Engineer: The target is a DUF721 domain-containing protein from unclassified Acidobacteriota: MERIDVTAPRAIVLALNRQPTTAGKVLFAWTLSAGAPLARAARASWHDGVLYLDPRTDTWRRELVRARPTLLGRLGGLLGPDAVRTIVITGTEDAR

The starting antibody Fv, each chain numbered sequentially: VH: QVQLVQSGAEVKKPGSSVKVSCKASGGNSKSAMRVISWVRQAPGQGLEWMGGIVTVFDRANYAQKFQGRVTITADESTSTAYMELSSLRSEDTAVYYCARLKSEAGLDVWGQGTTVTVSS VL: DIQMTQSPSSVSTSVGDRVTITCRASQDISNYLAWYQQKPGKAPKLLIYDAKKLQSGVPSRFSGSGSGTDFTLTISTLQPEDFATYYCQQLLDYPYTFGGGTKVDIK

Structure prediction before any mutation:
């Protein structure tokens, strides 16, 4: 399953929004929003409305930076606008 | 209400190293240390971003100009970030600031600055 | 690296004047831009974030505009305390580069 957030059923959205926002909920929604290849390309962590991404390579870092507005939109659709207010993407060592 | 307090001024000889500390206090000091940048300003010059750290992953990032000479670290247990600059030259004479990156958009809390003077 | 070209480098002006400072990015940075004010001997102070949003405690005479590559900071009616140096900074991608600064001086 590559990505399903564009076609995610309303039942998934409703189920996610029944519960308080947790790191597990956010990281699940992240996988749905990014799709499996992009989600595997970075470690993810969530704290206080911020999703932190640590990409494995500089190529994936550039892809995440480019995709950030789209990913924020998808996460907002799944979780509401306040669960992830921003995405912080780390740099990689090989970007020198 | 979060404050960043930096260590005091330093006078250094060329070739030596300096390590500046930046401690968060007040408010939620743990979250204040999640993303810290280091910015310097030479006398009469503009602001220069040196690097930063995302403490969640212990991942530091540096401007290429400082590659190999700067190390940025953090100690979450003490809510303190550090910047160490090695192989000092006279051109490194500057005020060094730490600053918190607000979750989206800007450096909203700044330390008071640490003056580092490099002279023979 | 994303280069930030700020203009003018200085401006001489009077209390009450409208002041416009521009910042151009070397690539599209969307709205990932901040504006800072700095007075001599002091740390910079955040004025504007996300290109257009006013930081808490900043007077409404300050405003930001633009997106993409071209950004503007405007002081609608300059006050005596606004004589300072102003910087833009991009926050899209590392390194988070600053513009060269604009010194706003009394005429």
């Amino acid at each position: 399953m590559e990505r399903i957030d564009v076609t995610a059923p309303r039942a998934i959205v409703l189920a996610l929004n029944r519960q308080p926002t947790t790191a597990g909920k956010v990281l699940f929604a992240w996988t749905l929003s990014a799709g499996a290849p992009l989600a595997r390309a970075a470690r993810a962590s969530w704290h206080d409305g911020v999703l932190y991404l640590d990409p494995r390579t500089d190529t994936w870092r550039r892809e995440l930076v480019r995709a950030r507005p789209t990913l924020l939109g998808r996460l907002g659709g799944l979780l509401g606008p306040d669960a992830v207010r921003t995405i912080v993407i780390t740099g990689t060592e090989d970007a020198r | 209400q979060v404050q960043l307090v930096q260590s005091g001024a330093e006078v250094k000889k060329p070739g030596s190293s300096v390590k500046v500390s930046c401690k968060a206090s007040g408010g939620n000091s743990k979250s204040a240390m999640r993303v810290i940048s280091w910015v310097r300003q030479a006398p009469g010059q503009g602001l220069e971003w040196m690097g930063g750290i995302v403490t969640v992953f212990d991942r530091a990032n540096y401007a290429q100009k400082f590659q190999g000479r700067v190390t940025i670290t953090a100690d979450e247990s003490t809510s303190t970030a550090y910047m160490e600059l090695s192989s000092l030259r006279s051109e490194d004479t500057a005020v060094y600031y730490c600053a918190r990156l607000k979750s989206e958009a800007g450096l909203d809390v700044w330390g008071q600055g640490t003056t580092v003077t490099v002279s023979s | 690296d994303i280069q930030m070209t700020q203009s003018p480098s200085s401006v001489s002006t009077s209390v009450g004047d409208r002041v416009t400072i521009t910042c151009r990015a070397s690539q599209d940075i969307s709205n990932y831009l901040a504006w800072y004010q700095q007075k001599p001997g002091k740390a910079p102070k955040l004025l504007i974030y996300d290109a257009k949003k006013l930081q808490s405690g900043v007077p409404s005479r300050f405003s930001g505009s633009g997106s993409g590559t071209d950004f503007t900071l405007t002081i609608s009616t300059l006050q005596p305390e606004d004589f300072a140096t102003y910087y833009c900074q991009q926050l899209l991608d590392y390194p988070y580069t600053f513009g060269g600064g604009t010194k706003v001086d009394i005429k």

Analyst: All structures and outcomes here are computed predictions, untested by experiment.

Engineer: Take HC R59M + LC Y94K. HC R59 salt-bridges target D54, near target R43 and against T90; LC Y94 lies on target T90 and G91. Is this mutant predicted to bind more strongly?

Analyst: No, far more weakly, with no reliable placement. Losing either the charge pair or the aromatic ring could be responsible.

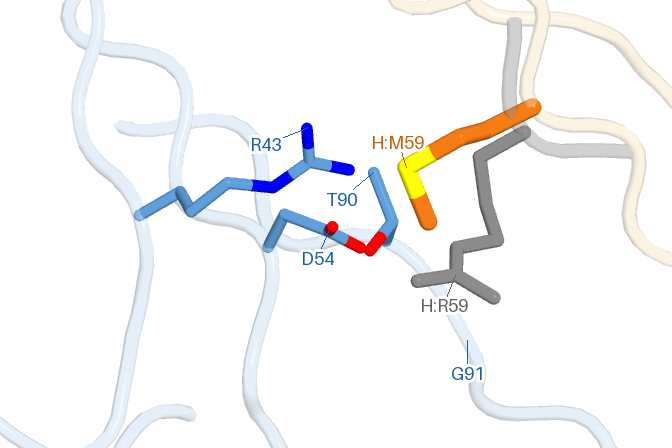
HC R59M overlaid on the earlier pose near target R43, D54 and T90, with the old side chain gray, the new orange and target residues blue. The close-ups each come from a single predicted structure, whose polar contacts are dashed; the discussion ignores those that don't recur across predictions.

Engineer: HC V54H + HC R59S changes that arginine and a valine touching target Y52 and T90. Is that bad news for predicted binding?

Analyst: Yes, very bad; the pose becomes uncertain. Serine cannot keep the salt bridge, and histidine may crowd the valine's space.

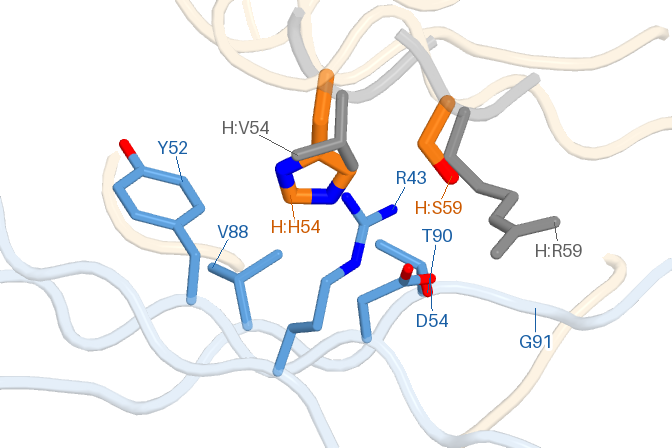
HC V54H + HC R59S overlaid on the earlier pose near target Y52, D54 and T90.

Engineer: In HC V35A + LC Y94L, the valine grazes target Y52, while the tyrosine covers target T90 and G91. Is the change predicted to be neutral?

Analyst: No, highly detrimental, with no dependable pose. Both side chains shrink, possibly leaving gaps.

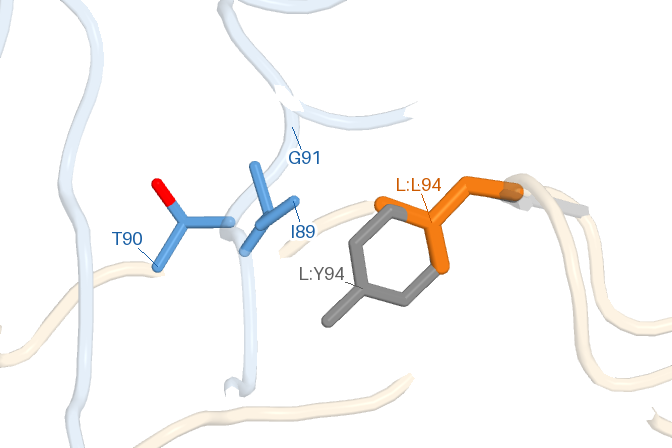
LC Y94L overlaid on the earlier pose beside target T90 and G91.

Engineer: HC S29 has no lasting target contact; LC L92 touches target V65 and hydrogen-bonds R68 through its backbone. After HC S29A + LC L92Y, how is binding expected to fare?

Analyst: Probably better, so this becomes the incumbent. Both positions keep their contact patterns, leaving the gain unexplained. Elsewhere, HC S103 trades its hydrogen bond from target T86 to R85, and HC V56 leaves target H47.

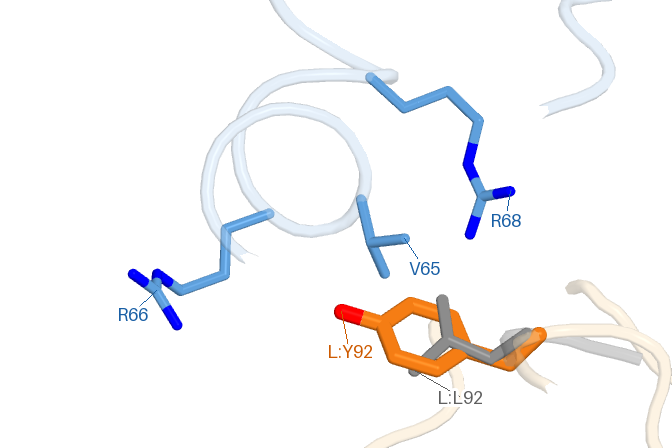
LC L92Y beside target V65 and R68.

Engineer: HC F57W + HC R59S alters a phenylalanine nestled against target R43 to S45 and Y52 to D54, and the arginine paired with target D54 and now E93. Is predicted binding stronger than the incumbent's?

Analyst: No, much weaker, without a settled pose. Tryptophan may be too bulky, though losing the arginine could suffice.

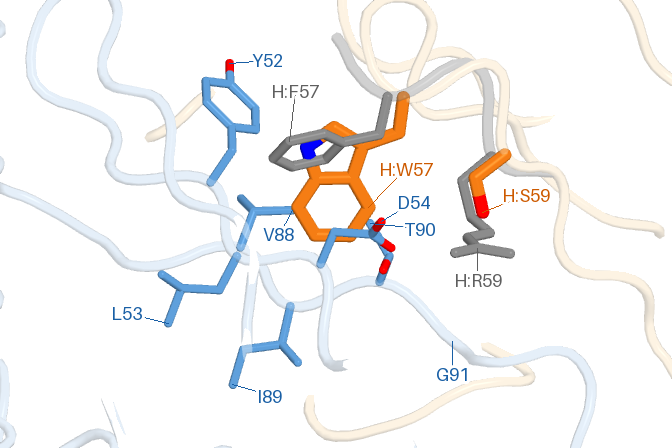
HC F57W + HC R59S overlaid on the earlier pose near target Y52, D54 and T90.

Engineer: HC F57K + HC N61H replaces that phenylalanine and an asparagine hydrogen-bonded to target G91's backbone. Does predicted binding suffer?

Analyst: Yes, severely, and no trustworthy pose emerges. Lysine probably substitutes poorly for a flat ring, but histidine might also disrupt the hydrogen bond.

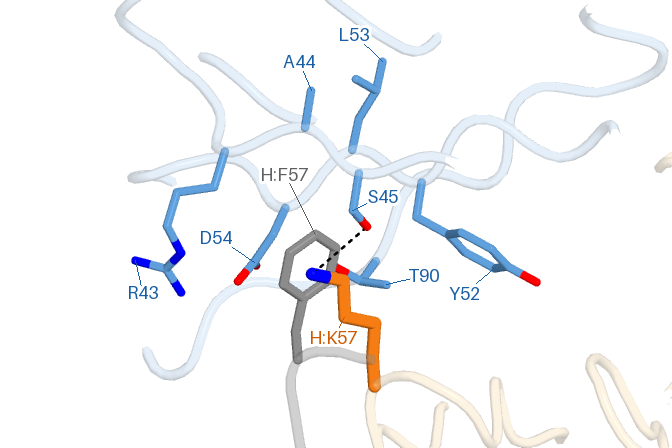
HC F57K among target R43, S45, Y52 and D54.

Engineer: For HC S103I + LC Y94T, the serine touches target V50 and bonds to R85; the tyrosine rests on target T90 and G91. Is the predicted effect neutral?

Analyst: No, detrimental. HC I103 retains only target V50, LC T94 merely brushes target R61 and G91, and HC N61 loses its hydrogen bond. Threonine may be too short to cover this loop.

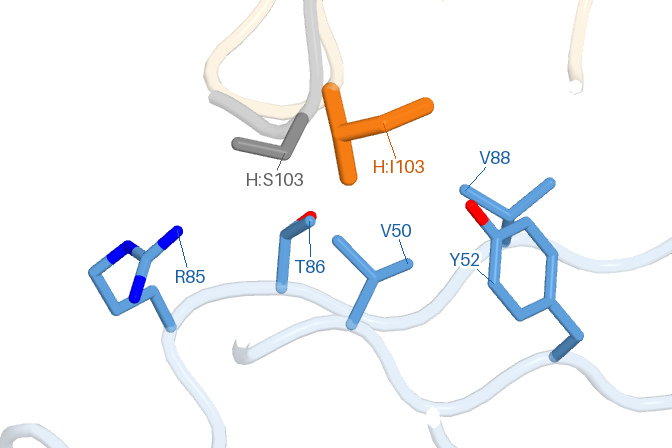
HC S103I near target V50 and R85.

Engineer: LC L91 makes no steady contact, and LC D93 pairs with target R61. What is the binding forecast after LC L91A + LC D93E?

Analyst: Probably about as before, so the incumbent stays. Glutamate preserves the salt bridge, suggesting charge matters more than length. Elsewhere, contacts around target Y52 reshuffle and HC R34 loses its bridge to target D48.

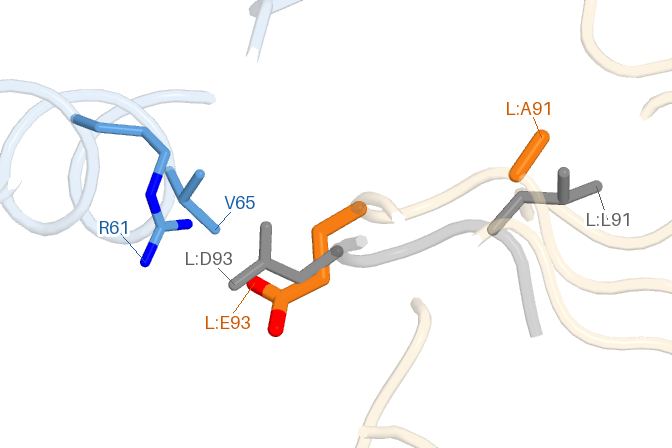
LC L91A + LC D93E with target R61 and V65.

Engineer: HC S103P + LC L91V changes the serine on target V50 and R85, plus that noncontacting leucine. Is this a stronger predicted binder?

Analyst: Yes, and it becomes the incumbent. HC P103 keeps only target V50, LC V91 still lacks steady contact, and HC V56 regains target H47. Proline may stiffen the loop favorably, though neither replacement is isolated.

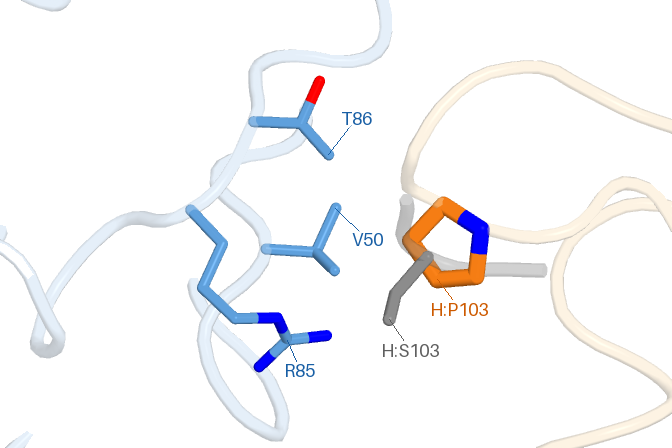
HC S103P beside target V50, R85 and T86.

Engineer: LC D93I + LC Y94F replaces the aspartate on target R61 and V65, and the tyrosine on target T90 and G91. Is that bad for predicted binding?

Analyst: Yes, it falls. LC I93 touches the same residues without a salt bridge, a plausible cost. LC F94 keeps target T90 and gains a backbone bond to R61, but both it and HC R59 lose target G91.

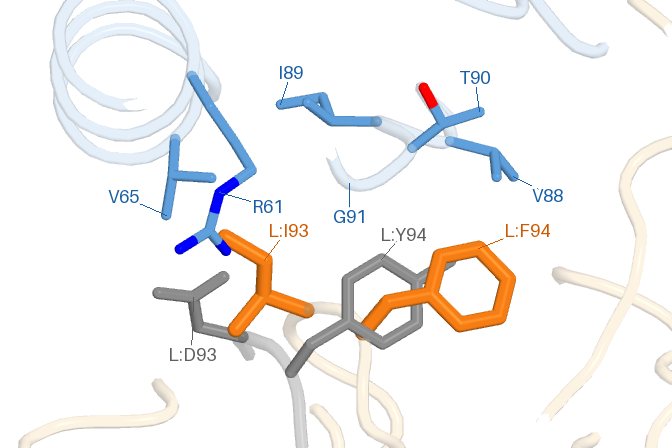
LC D93I + LC Y94F near target R61, V65, T90 and G91.

Engineer: HC P103L + LC Y94F changes the proline on target V50 and that same tyrosine. Is it neutral for predicted binding?

Analyst: No, strongly detrimental, although HC L103 adds target R85 and T86 and LC F94 keeps T90 and G91. Contacts don't explain this; lost loop rigidity or the missing hydroxyl might.

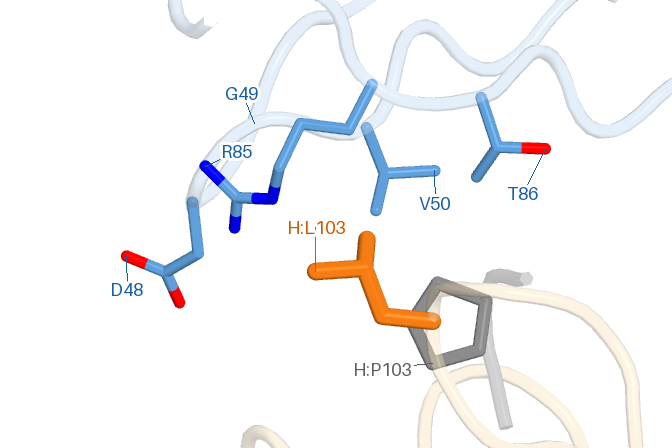
HC P103L beside target V50, R85 and T86.

Engineer: LC V91 has no steady target contact, whereas LC Y94 covers target T90 and G91. How well should LC V91L + LC Y94L bind?

Analyst: Probably about as well as the incumbent, which stays. LC L94 holds only target T90, while HC P103 and E104 pick up target V88 and T86. Leucine's tolerance here casts suspicion on HC V35A in the earlier pairing, though the backgrounds differ.

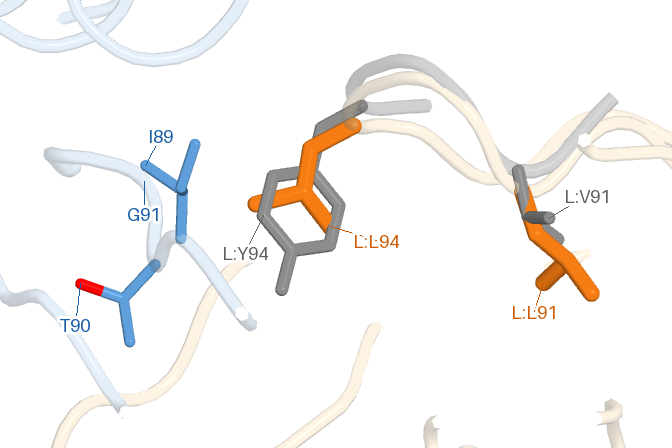
LC V91L + LC Y94L near target T90 and G91.

Engineer: In LC Y32W + LC Y92Q, both tyrosines hydrogen-bond target R68, the second through its backbone while touching target V65. Is predicted binding stronger?

Analyst: No, weaker. LC W32 touches target R68 without the hydrogen bond; LC Q92 keeps the old contacts and adds a bond to R68. That apparently cannot offset losing the tyrosines.

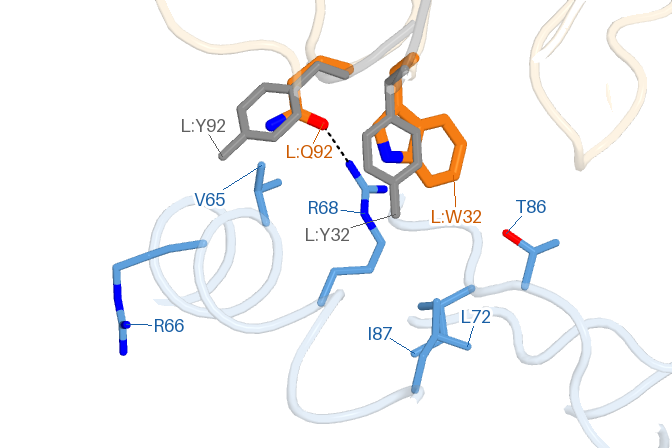
LC Y32W + LC Y92Q around target V65 and R68.

Engineer: HC V35 just reaches target Y52 and V88, and LC S30 has no lasting contact. Is HC V35I + LC S30N bad news for predicted binding?

Analyst: No, good news, making it the incumbent. HC I35 now sits against both residues, and LC N30 skims target P69. The extra carbon plausibly fills a hydrophobic gap, although asparagine may contribute.

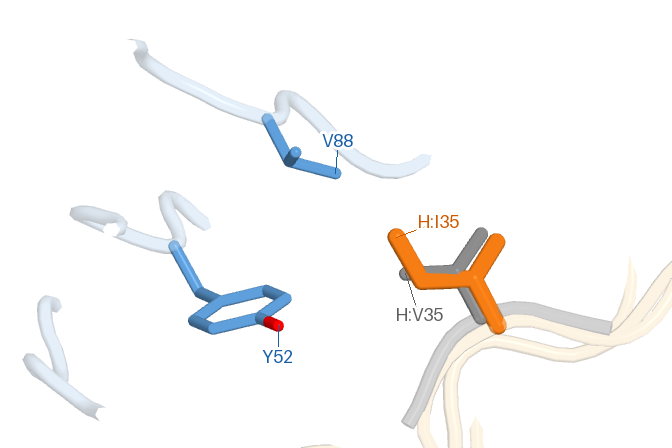
HC V35I beside target Y52 and V88.

Engineer: HC F57Y + HC R59E changes the ring against target R43 to S45 and Y52 to D54, and the arginine engaging target D54, T90 and G91. Is the predicted effect neutral?

Analyst: No, highly detrimental, with no credible pose. Glutamate probably repels target D54, so the added hydroxyl cannot be judged separately.

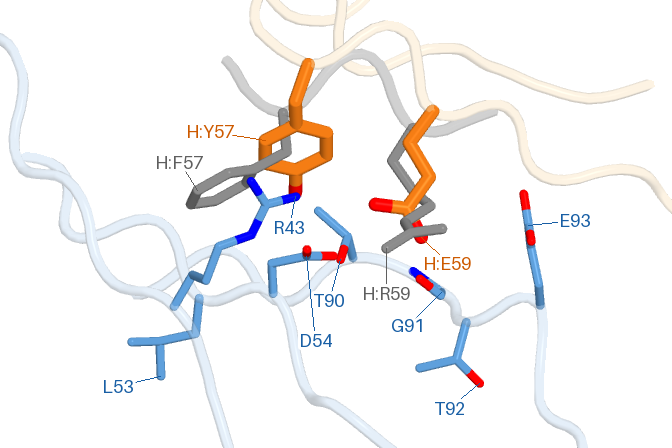
HC F57Y + HC R59E overlaid on the earlier pose near target R43, D54 and E93.

Engineer: Which design is best overall?

Analyst: The incumbent, with HC S29A + HC V35I + HC S103P + LC S30N + LC L91V + LC L92Y, is predicted to bind far better than the start: VH: QVQLVQSGAEVKKPGSSVKVSCKASGGNAKSAMRIISWVRQAPGQGLEWMGGIVTVFDRANYAQKFQGRVTITADESTSTAYMELSSLRSEDTAVYYCARLKPEAGLDVWGQGTTVTVSS VL: DIQMTQSPSSVSTSVGDRVTITCRASQDINNYLAWYQQKPGKAPKLLIYDAKKLQSGVPSRFSGSGSGTDFTLTISTLQPEDFATYYCQQVYDYPYTFGGGTKVDIK

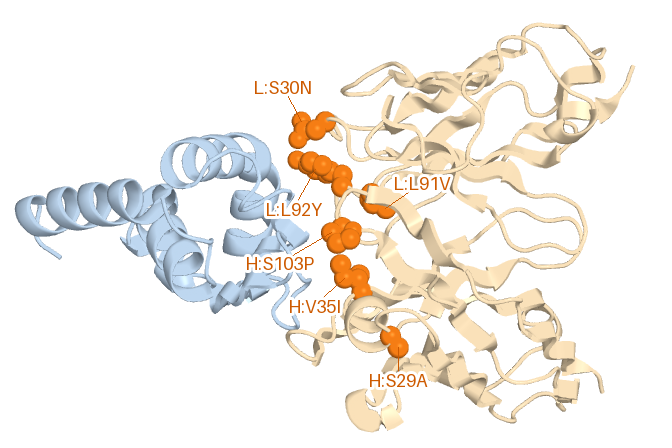
The final complex, target pale blue and binder pale orange, with changed side chains as orange spheres.

Engineer: What does this target want?

Analyst: The predictions favor HC F57's ring on the strands around target Y52, with positive HC R59 facing target D54. Every mutant altering either fares far worse, though always with two replacements.

They also favor hydrophobic HC V54 and I35 against target Y52, HC P103 at target V50, and HC N61 bonding target G91. On the target's helix, they prefer an acid at LC 93 for R61 and tyrosines at LC 32 and 92 around R68. LC 94 suits tyrosine over target T90, with leucine tolerated in one setting.

Avoid removing the charge pairs at target D54 and R61, and be wary of shrinking HC 35 or placing bulky aliphatic residues at HC 103.